Student: The target is a bacterial polymer-forming cytoskeletal protein, or possibly one domain of it, with this sequence: MSKALKFTKEQKTNSFLSASVELEGKLTVKGGIRIDGTLNGFLESESTIFLGDTAVINAQIVTKSLVSSGKIKGSIAAEDTVNINYPGSVEGEIKTCNLSIEKDVFFNAKCQLLSPQNNHLPKKKKPKFPRKAIPNRD

The starting design is an 80-residue minibinder: NPPPAGSTQRFRVELDLTLVRNGERLEFHEPLFTRVTGIDPNDRAALEREARRLMEEHIRGQARMNGAEVESYSMRLRAQ

Co-folded model of the target and the binder:
Amino acid sequence: MSKALKFTKEQKTNSFLSASVELEGKLTVKGGIRIDGTLNGFLESESTIFLGDTAVINAQIVTKSLVSSGKIKGSIAAEDTVNINYPGSVEGEIKTCNLSIEKDVFFNAKCQLLSPQNNHLPKKKKPKFPRKAIPNRD
Amino acid sequence: NPPPAGSTQRFRVELDLTLVRNGERLEFHEPLFTRVTGIDPNDRAALEREARRLMEEHIRGQARMNGAEVESYSMRLRAQ
């Protein structure tokens, strides 16, 4: 008797860590993730990380964007945006192109502005030369 | 030294979970931890019951986040 098993295909699934779970080590997800629980270590996503208001993150975070209402201690590197919402908090370091912080959040972090990187196909190893002199003031 | 404070009991959990969404199975294998606090550390049955309850909340959350129903799951808990 053959059973028609539905094979799990590579459909988009939503990664989720509930408030009751903890993860220690390195978590890498390709898509987005919602975390309401605890993570200690390293968190990487190619998309958006959502941290709920119960989340406790002691980690290095590397992502495209971060939306957080949770408690973060560590470092955040986000290519595009970081949004810190009430009742969230951040302690440590943030590197991102755009930072938005709601009122009444606890925020004790060094912030550095990143420039968006152009993804040009490299033609040669030589660096580009600057054009003529920069016509800036002073 | 104060008396032993309400200690935490950490469980390592190996979770296998199958969800069904629109006739398709979504399968998860997740090595996770859960932490039980506020229960007598000598009451092993109560500790394990609470750990399973917490993991069932996680399972329901997974189903909800994927718009899916739980077909089956199994978990193995090991006290740390």
């Amino acid at each position: 008797m053959s059973k028609a098993l539905k094979f799990t295909k590579e459909q988009k699934t939503n990664s989720f860590l509930s408030a009751s779970v903890e993860l220690e080590g390195k978590l890498t997800v390709k898509g987005g993730i919602r975390i309401d629980g605890t993570l200690n270590g390293f968190l990487e996503s190619e998309s958006t990380i959502f941290l709920g208001d119960t989340a406790v993150i002691n980690a290095q975070i590397v992502t495209k964007s971060l939306v957080s209402s949770g408690k973060i201690k560590g470092s955040i590197a986000a290519e595009d945006t970081v949004n810190i919402n009430y009742p969230g908090s951040v302690e440590g370091e943030i590197k991102t192109c755009n930072l938005s912080i709601e009122k009444d959040v606890f925020f004790n972090a060094k912030c550095q502005l990143l420039s968006p990187q152009n993804n040009h196909l490299p033609k040669k190893k030589k660096p580009k030369f600057p054009r003529k002199a920069i016509p800036n003031r002073d | 030294n104060p008396p032993p404070a309400g200690s935490t009991q950490r469980f390592r959990v190996e979770l296998d979970l199958t969800l069904v969404r629109n006739g398709e199975r979504l399968e998860f294998h997740e090595p996770l931890f859960t932490r039980v606090t506020g229960i007598d550390p000598n009451d092993r049955a109560a500790l394990e019951r609470e750990a399973r309850r917490l993991m069932e909340e996680h399972i329901r959350g997974q189903a909800r986040m994927n718009g899916a129903e739980v077909e089956s799951y199994s978990m193995r808990l090991r006290a740390q």

Where do they meet?

Tutor: The site takes in the target's strand residues Ser15 to Leu17 and Val21 to Glu24, along with Arg34 and loop residues such as Lys12, Thr13, Asn14, Ser18 and Ser20. The binder faces it mainly with its third strand and its helix. Every structure and outcome here is a computed prediction, with nothing measured. Each step mutates the best design so far, the incumbent, and is compared with it.

Student: Step 1 is T37P. What does the binder's Thr37 touch?

Tutor: It sits in the third strand, with no lasting target contact. The variant ranks lower. Proline makes no contact either, but it lacks a backbone NH and may disturb the strand that meets the target.

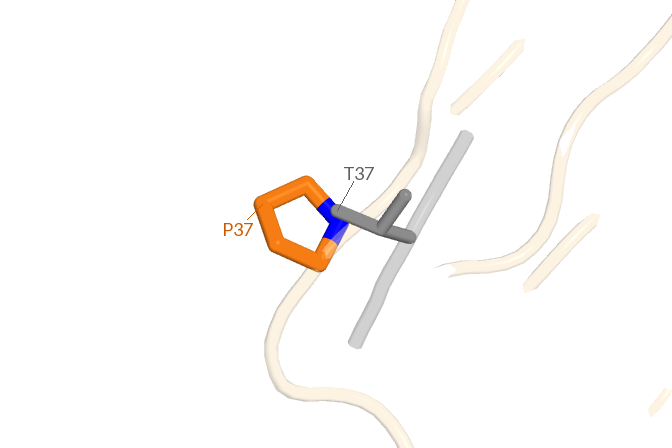
T37P, with no target residue near enough to draw; close-ups show the old side chain in gray, the new in orange and target residues in blue. Each close-up shows one of several predicted models, with close polar atoms joined by dashes; a bond that most other predictions lack is treated as absent in the text.

Student: What about R10N in step 2?

Tutor: Arg10, on the binder's first strand, forms salt bridges with the target's Glu22 and Glu24. The modelled interface deteriorates sharply, and the binder can no longer be placed reliably. Asparagine is short and neutral, so it probably cannot replace that charge pairing.

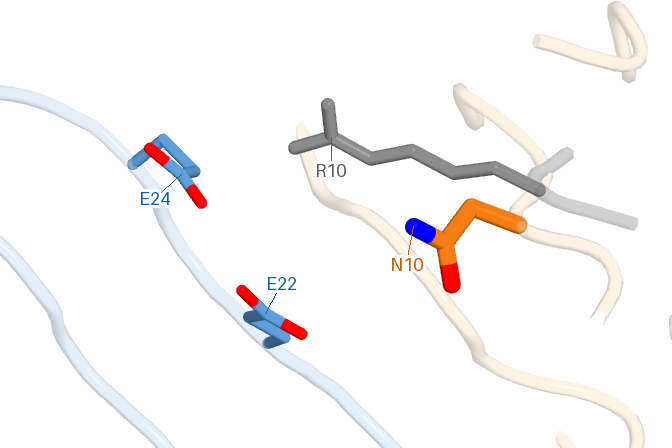
R10N beside the target's Glu22 and Glu24.

Student: Step 3 combines L26I/R76T.

Tutor: Leu26, on the binder's second strand, rests against the target's Thr13, while Arg76, on the fourth, has no regular partner. The pair ranks higher and becomes the incumbent. Ile26 reaches the target's Gln11 as well as Thr13, and the binder's Glu24 also meets Gln11. Thr76 stays out of contact. Both new residues are beta-branched and suit strands, which may help, but neither can be credited alone.

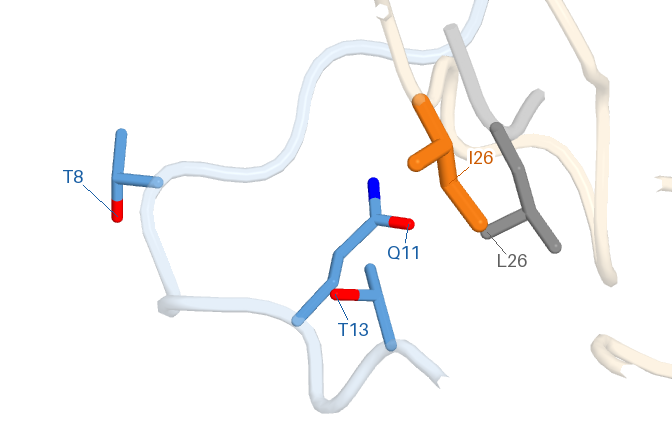
L26I with the target's Thr8, Gln11 and Thr13.

Student: And H58Q, in step 4?

Tutor: His58, on the binder's helix, lies against the target's Leu17, Ser18 and Val21 and hydrogen-bonds to the Ser18 backbone. The modelled interface improves, so Gln58 is carried forward. It bonds to the backbones of both Phe16 and Ser18 and nestles against Phe16 and Val21. The binder's Gln62 gains contact with the target's Ser15, though its Glu24 lets go of Gln11. A flexible amide, able to donate and accept hydrogen bonds, seems to fit this exposed backbone better than a ring.

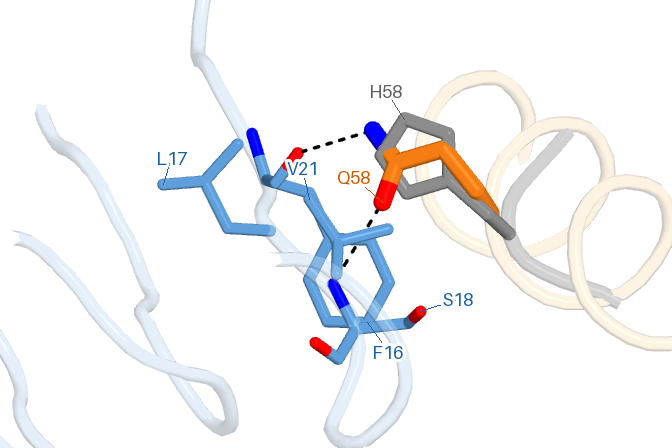
H58Q among the target's Phe16, Leu17, Ser18 and Val21.

Student: Step 5 is Q62N, the same amide on a shorter side chain.

Tutor: Gln62, one helical turn along, touches the target's Ser15 and Phe16 and hydrogen-bonds to the Phe16 backbone. This variant ranks far worse, with no trustworthy docking arrangement. Losing a methylene plausibly leaves the amide short of its partner.

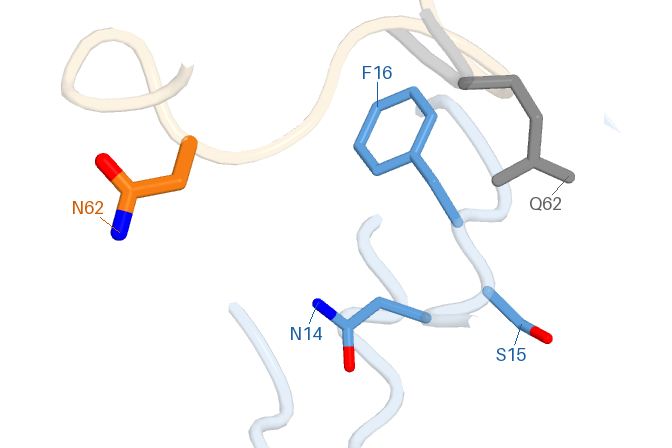
Q62N, laid onto the earlier design's pose, with the target's Asn14, Ser15 and Phe16.

Student: How does F33M/Q58E fare in step 6?

Tutor: Phe33, in the binder's third strand, pairs backbone to backbone with the target's Glu22 and leans on Glu22 and Glu24. Gln58 holds the Phe16 and Ser18 backbone. The design ranks much lower, and its placement becomes uncertain. Glutamate cannot donate hydrogen bonds as glutamine does and would bring charge beside Phe16 and Val21, but losing the aromatic ring could matter too.

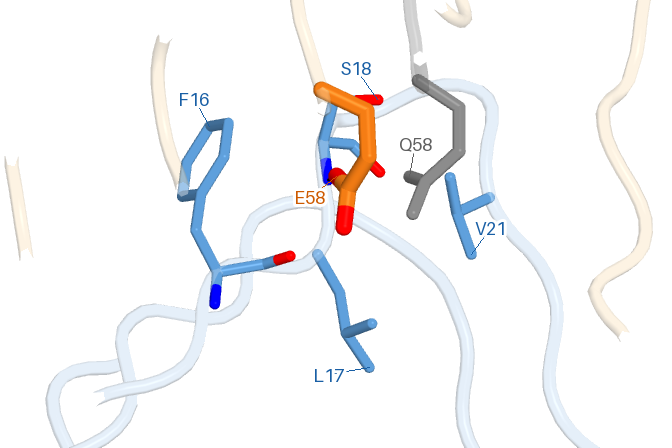
Q58E with the target's Phe16, Leu17, Ser18 and Val21.

Student: Step 7 tries R10N on the present incumbent.

Tutor: Arg10 still pairs with the target's Glu22 and Glu24 beforehand. The variant ranks lower, though the drop is less severe than in step 2. Asn10 finds no partner and the binder moves. Its Phe33 picks up the target's Leu23 and its Gln62 the Asn14 backbone, but Leu32 leaves Val21 and Leu23, and Arg21 releases the Lys12 backbone. The arginine's salt bridges apparently help position the whole binder.

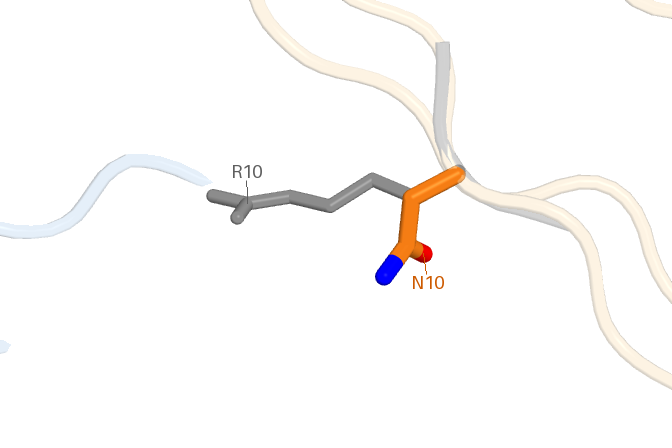
R10N, with the old binder laid onto the new pose and no target residue near enough to draw.

Student: What happens with G61W in step 8?

Tutor: Gly61, in the binder's helix, only grazes the target's Phe16. The modelled interface deteriorates badly. Tryptophan does lie against Phe16, but the binder is displaced: Gln58 and Gln62 lose their packing with Phe16, and Phe28 loses the target's Thr13. The bulky ring probably takes space its neighbours need.

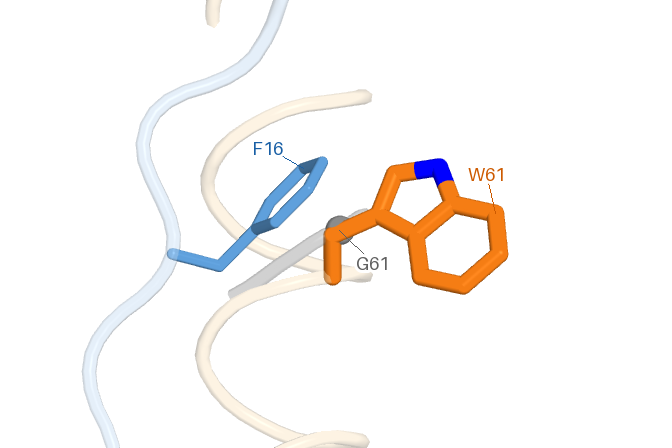
G61W next to the target's Phe16.

Student: Step 9 brings R64A/N66Q.

Tutor: Both are on the binder's helix. Arg64 has no persistent target contact, whereas Asn66 sits against the target's Asn14 and bonds to its backbone. Together they rank far lower. Ala64 touches nothing on the target, and Gln66 keeps the Asn14 contacts, yet the binder loses the hydrogen bonds from Met65 to Asn14 and Arg21 to Lys12, plus Phe28's contact with Thr13. The longer amide may push that loop away, although this step cannot separate the mutations.

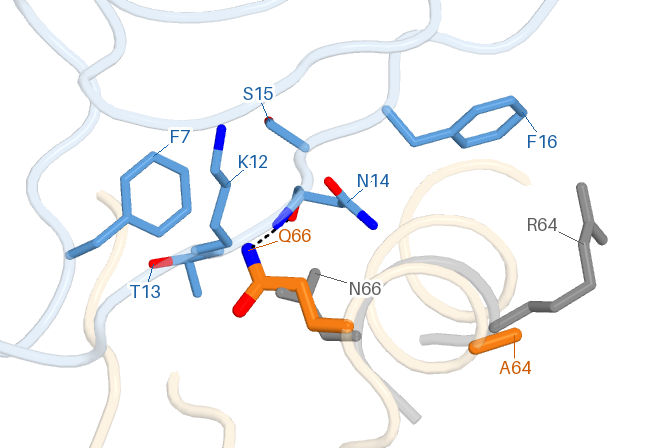
N66Q and R64A with the target's Phe7 and Lys12 through Phe16.

Student: And step 10, H29Q?

Tutor: His29 lies in a binder loop with no sustained hold on the target. The variant ranks better and takes over as the incumbent. Gln29 has no such hold either, so the contacts do not explain the gain.

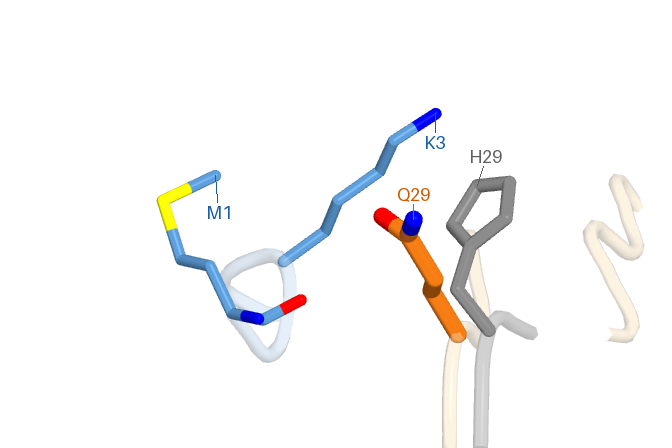
H29Q with the target's Met1 and Lys3.

Student: Step 11 reverses a charge with R10E.

Tutor: In this incumbent, Arg10 forms a salt bridge with the target's Glu22. The design ranks far worse. Glu10 has no partner, the binder repositions, and its Leu32 and Phe33 lose the target's Leu23 and Glu24 respectively. Repulsion from the target's glutamates likely adds to the cost of the missing salt bridge.

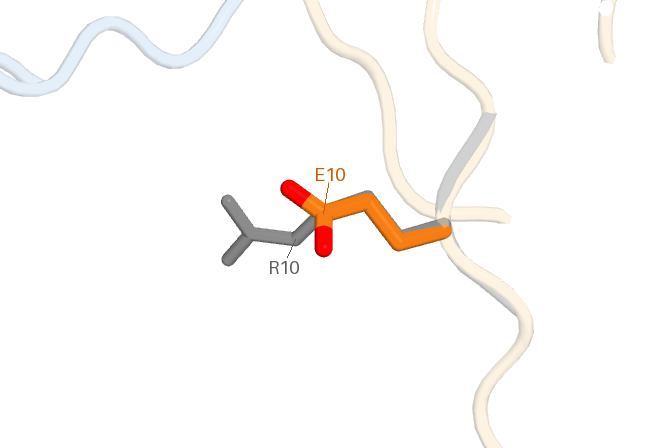
R10E, with the old binder laid onto the new pose and no target residue within drawing range.

Student: What of R10K/N66S in step 12?

Tutor: The binder's Arg10 starts out paired with Glu22, and its Asn66 with the Asn14 backbone. The modelled interface deteriorates. Lys10 pairs with the target's Glu24 instead, while Ser66 merely brushes Thr13 and Asn14. In the altered pose, Met55 reaches the target's Val21 and Gln62 bonds to the Asn14 backbone, but Arg21 and Met65 lose their bonds to Lys12 and Asn14. Serine may be too short, or lysine an imperfect substitute; either could be responsible.

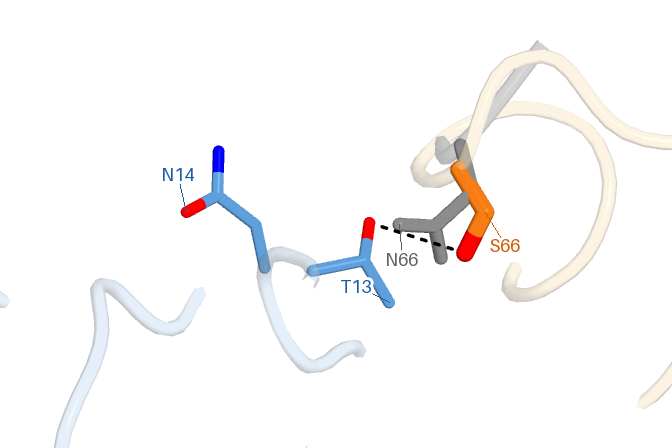
N66S, with the old binder laid onto the new pose, near the target's Thr13 and Asn14.

Student: Step 13 is N66Q by itself.

Tutor: Again the binder's Asn66 lies against the target's Asn14 and bonds to its backbone. The variant ranks much lower. Gln66 keeps that bond and adds one to Thr13, and Met55 gains Val21, but the binder settles differently and loses the same Arg21, Phe28 and Met65 contacts as in step 9. So this mutation does harm without R64A, probably because its extra length upsets the fit along the loop.

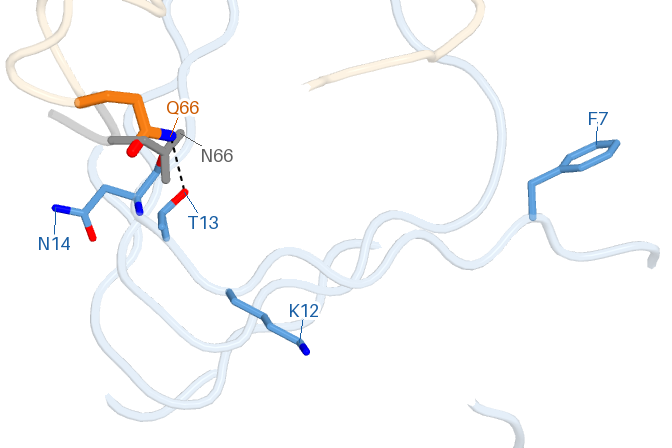
N66Q with the target's Phe7, Lys12, Thr13 and Asn14.

Student: How about Q58N/G61S in step 14?

Tutor: The binder's Gln58 bonds to the Phe16 and Ser18 backbones and the Ser18 side chain, and touches Phe16 and Val21. Gly61 just skims Phe16. The pair ranks far lower, and no dependable complex emerges. Asparagine may fall short of those partners, and serine may crowd Phe16, but their effects cannot be told apart.

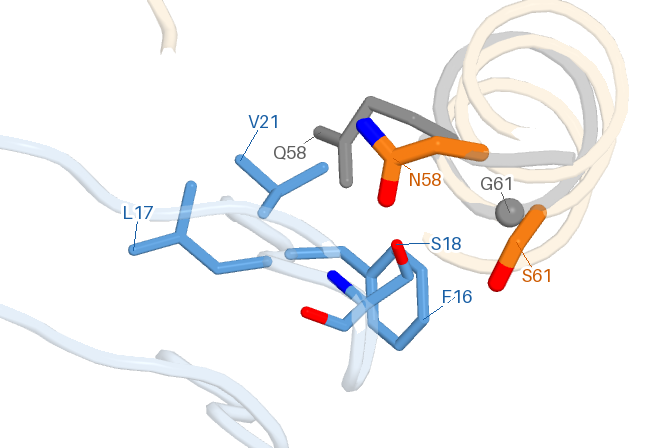
Q58N and G61S, laid onto the earlier design's pose, with the target's Phe16, Leu17, Ser18 and Val21.

Student: Step 15 is E24K, at the binder's own Glu24.

Tutor: That second-strand residue has only a glancing contact with the target's Lys9. The ranking is essentially unchanged, so the incumbent stays. Lys24 has no stable partner, and although the binder moves, this peripheral charge seems to matter little.

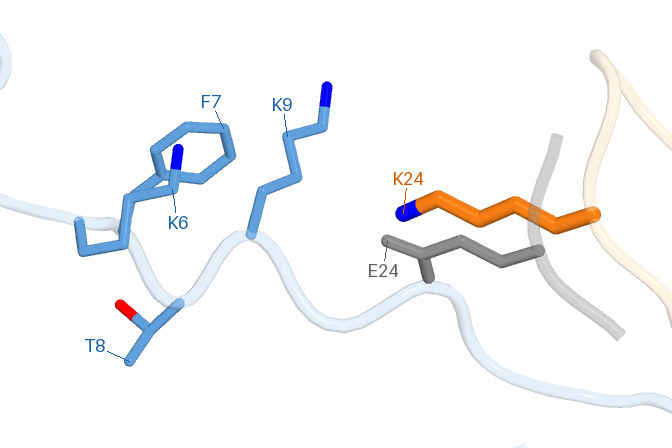
E24K with the target's Lys6, Phe7, Thr8 and Lys9.

Student: And E27Q in step 16?

Tutor: Glu27, also on the binder's second strand, does not consistently reach the target. The variant ranks about level and is not kept. Gln27 is equally unengaged, so there is presumably little to gain or lose.

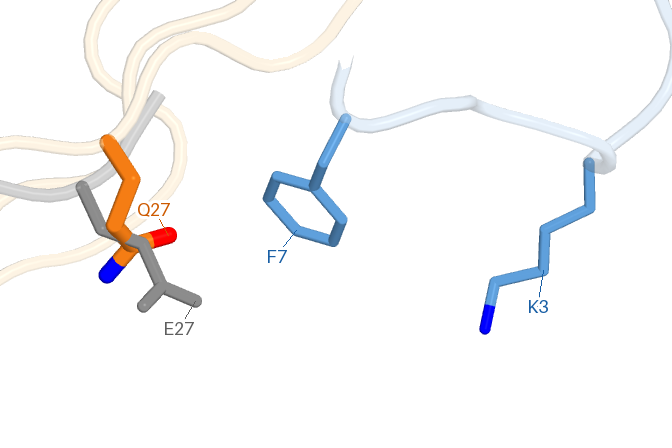
E27Q with the target's Lys3 and Phe7.

Student: Step 17 joins I26Y/F33K.

Tutor: The binder's Ile26 now only brushes the target's Thr13, while Phe33 pairs with the Glu22 backbone and rests on Glu24. The design ranks worse. Tyr26 lies against Thr13, and Lys33 keeps the backbone pairing but rests on Glu22. The binder's Thr34 and Arg35 gain hydrogen bonds to Ser20, and Gln62 to Asn14, while Arg21 loses Lys12 and Gln58 loses Val21. Those losses may outweigh the gains, though neither mutation is isolated.

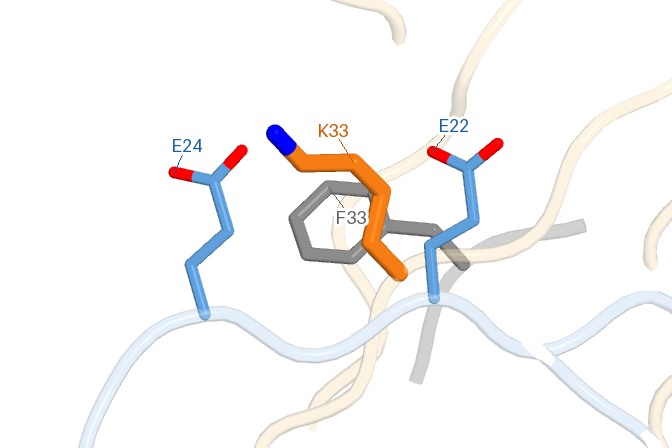
F33K beside the target's Glu22 and Glu24.

Student: Which design is best overall?

Tutor: The incumbent from step 10, carrying L26I/H29Q/H58Q/R76T. It ranks far higher than the start, and its interface is predicted with confidence. Its sequence is: NPPPAGSTQRFRVELDLTLVRNGERIEFQEPLFTRVTGIDPNDRAALEREARRLMEEQIRGQARMNGAEVESYSMTLRAQ

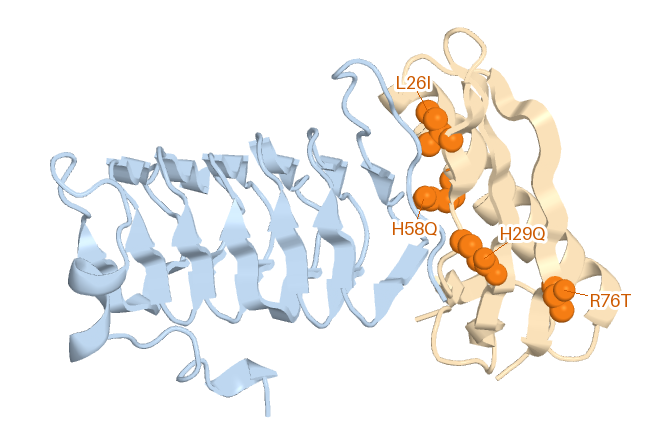
The final complex, with the target pale blue, the binder pale orange and side chains that differ from the start as orange spheres.

Student: So what does this target want from a binder?

Tutor: The predictions favor a strand running along the target's Ser20 to Glu24. There the binder's Phe33 pairs with the Glu22 backbone, Thr34 bonds to the Ser20 backbone, and hydrophobic Leu32 covers Val21 and Leu23. Positive side chains meet Glu22: arginine is the best residue tried at position 10, and Arg35 joins it.

On the helix, they favor neutral amides of the right length to reach the target's backbone: glutamine at 58 and 62 for Phe16 and Ser18, and asparagine at 66 for Asn14. Glycine at 61 leaves room for Phe16. The binder's Met65 contacts Asn14, Phe16 and Arg34, while its Arg21 and Phe28 hold Lys12 and Thr13, though these are never mutated.

They disfavor proline at 37, a short neutral or acidic residue at 10, bulk at 61, a shorter amide at 62 and a longer one at 66. Charge changes at the binder's positions 24 and 27 make little difference, and a new contact is rarely worth having if it dislodges the existing ones.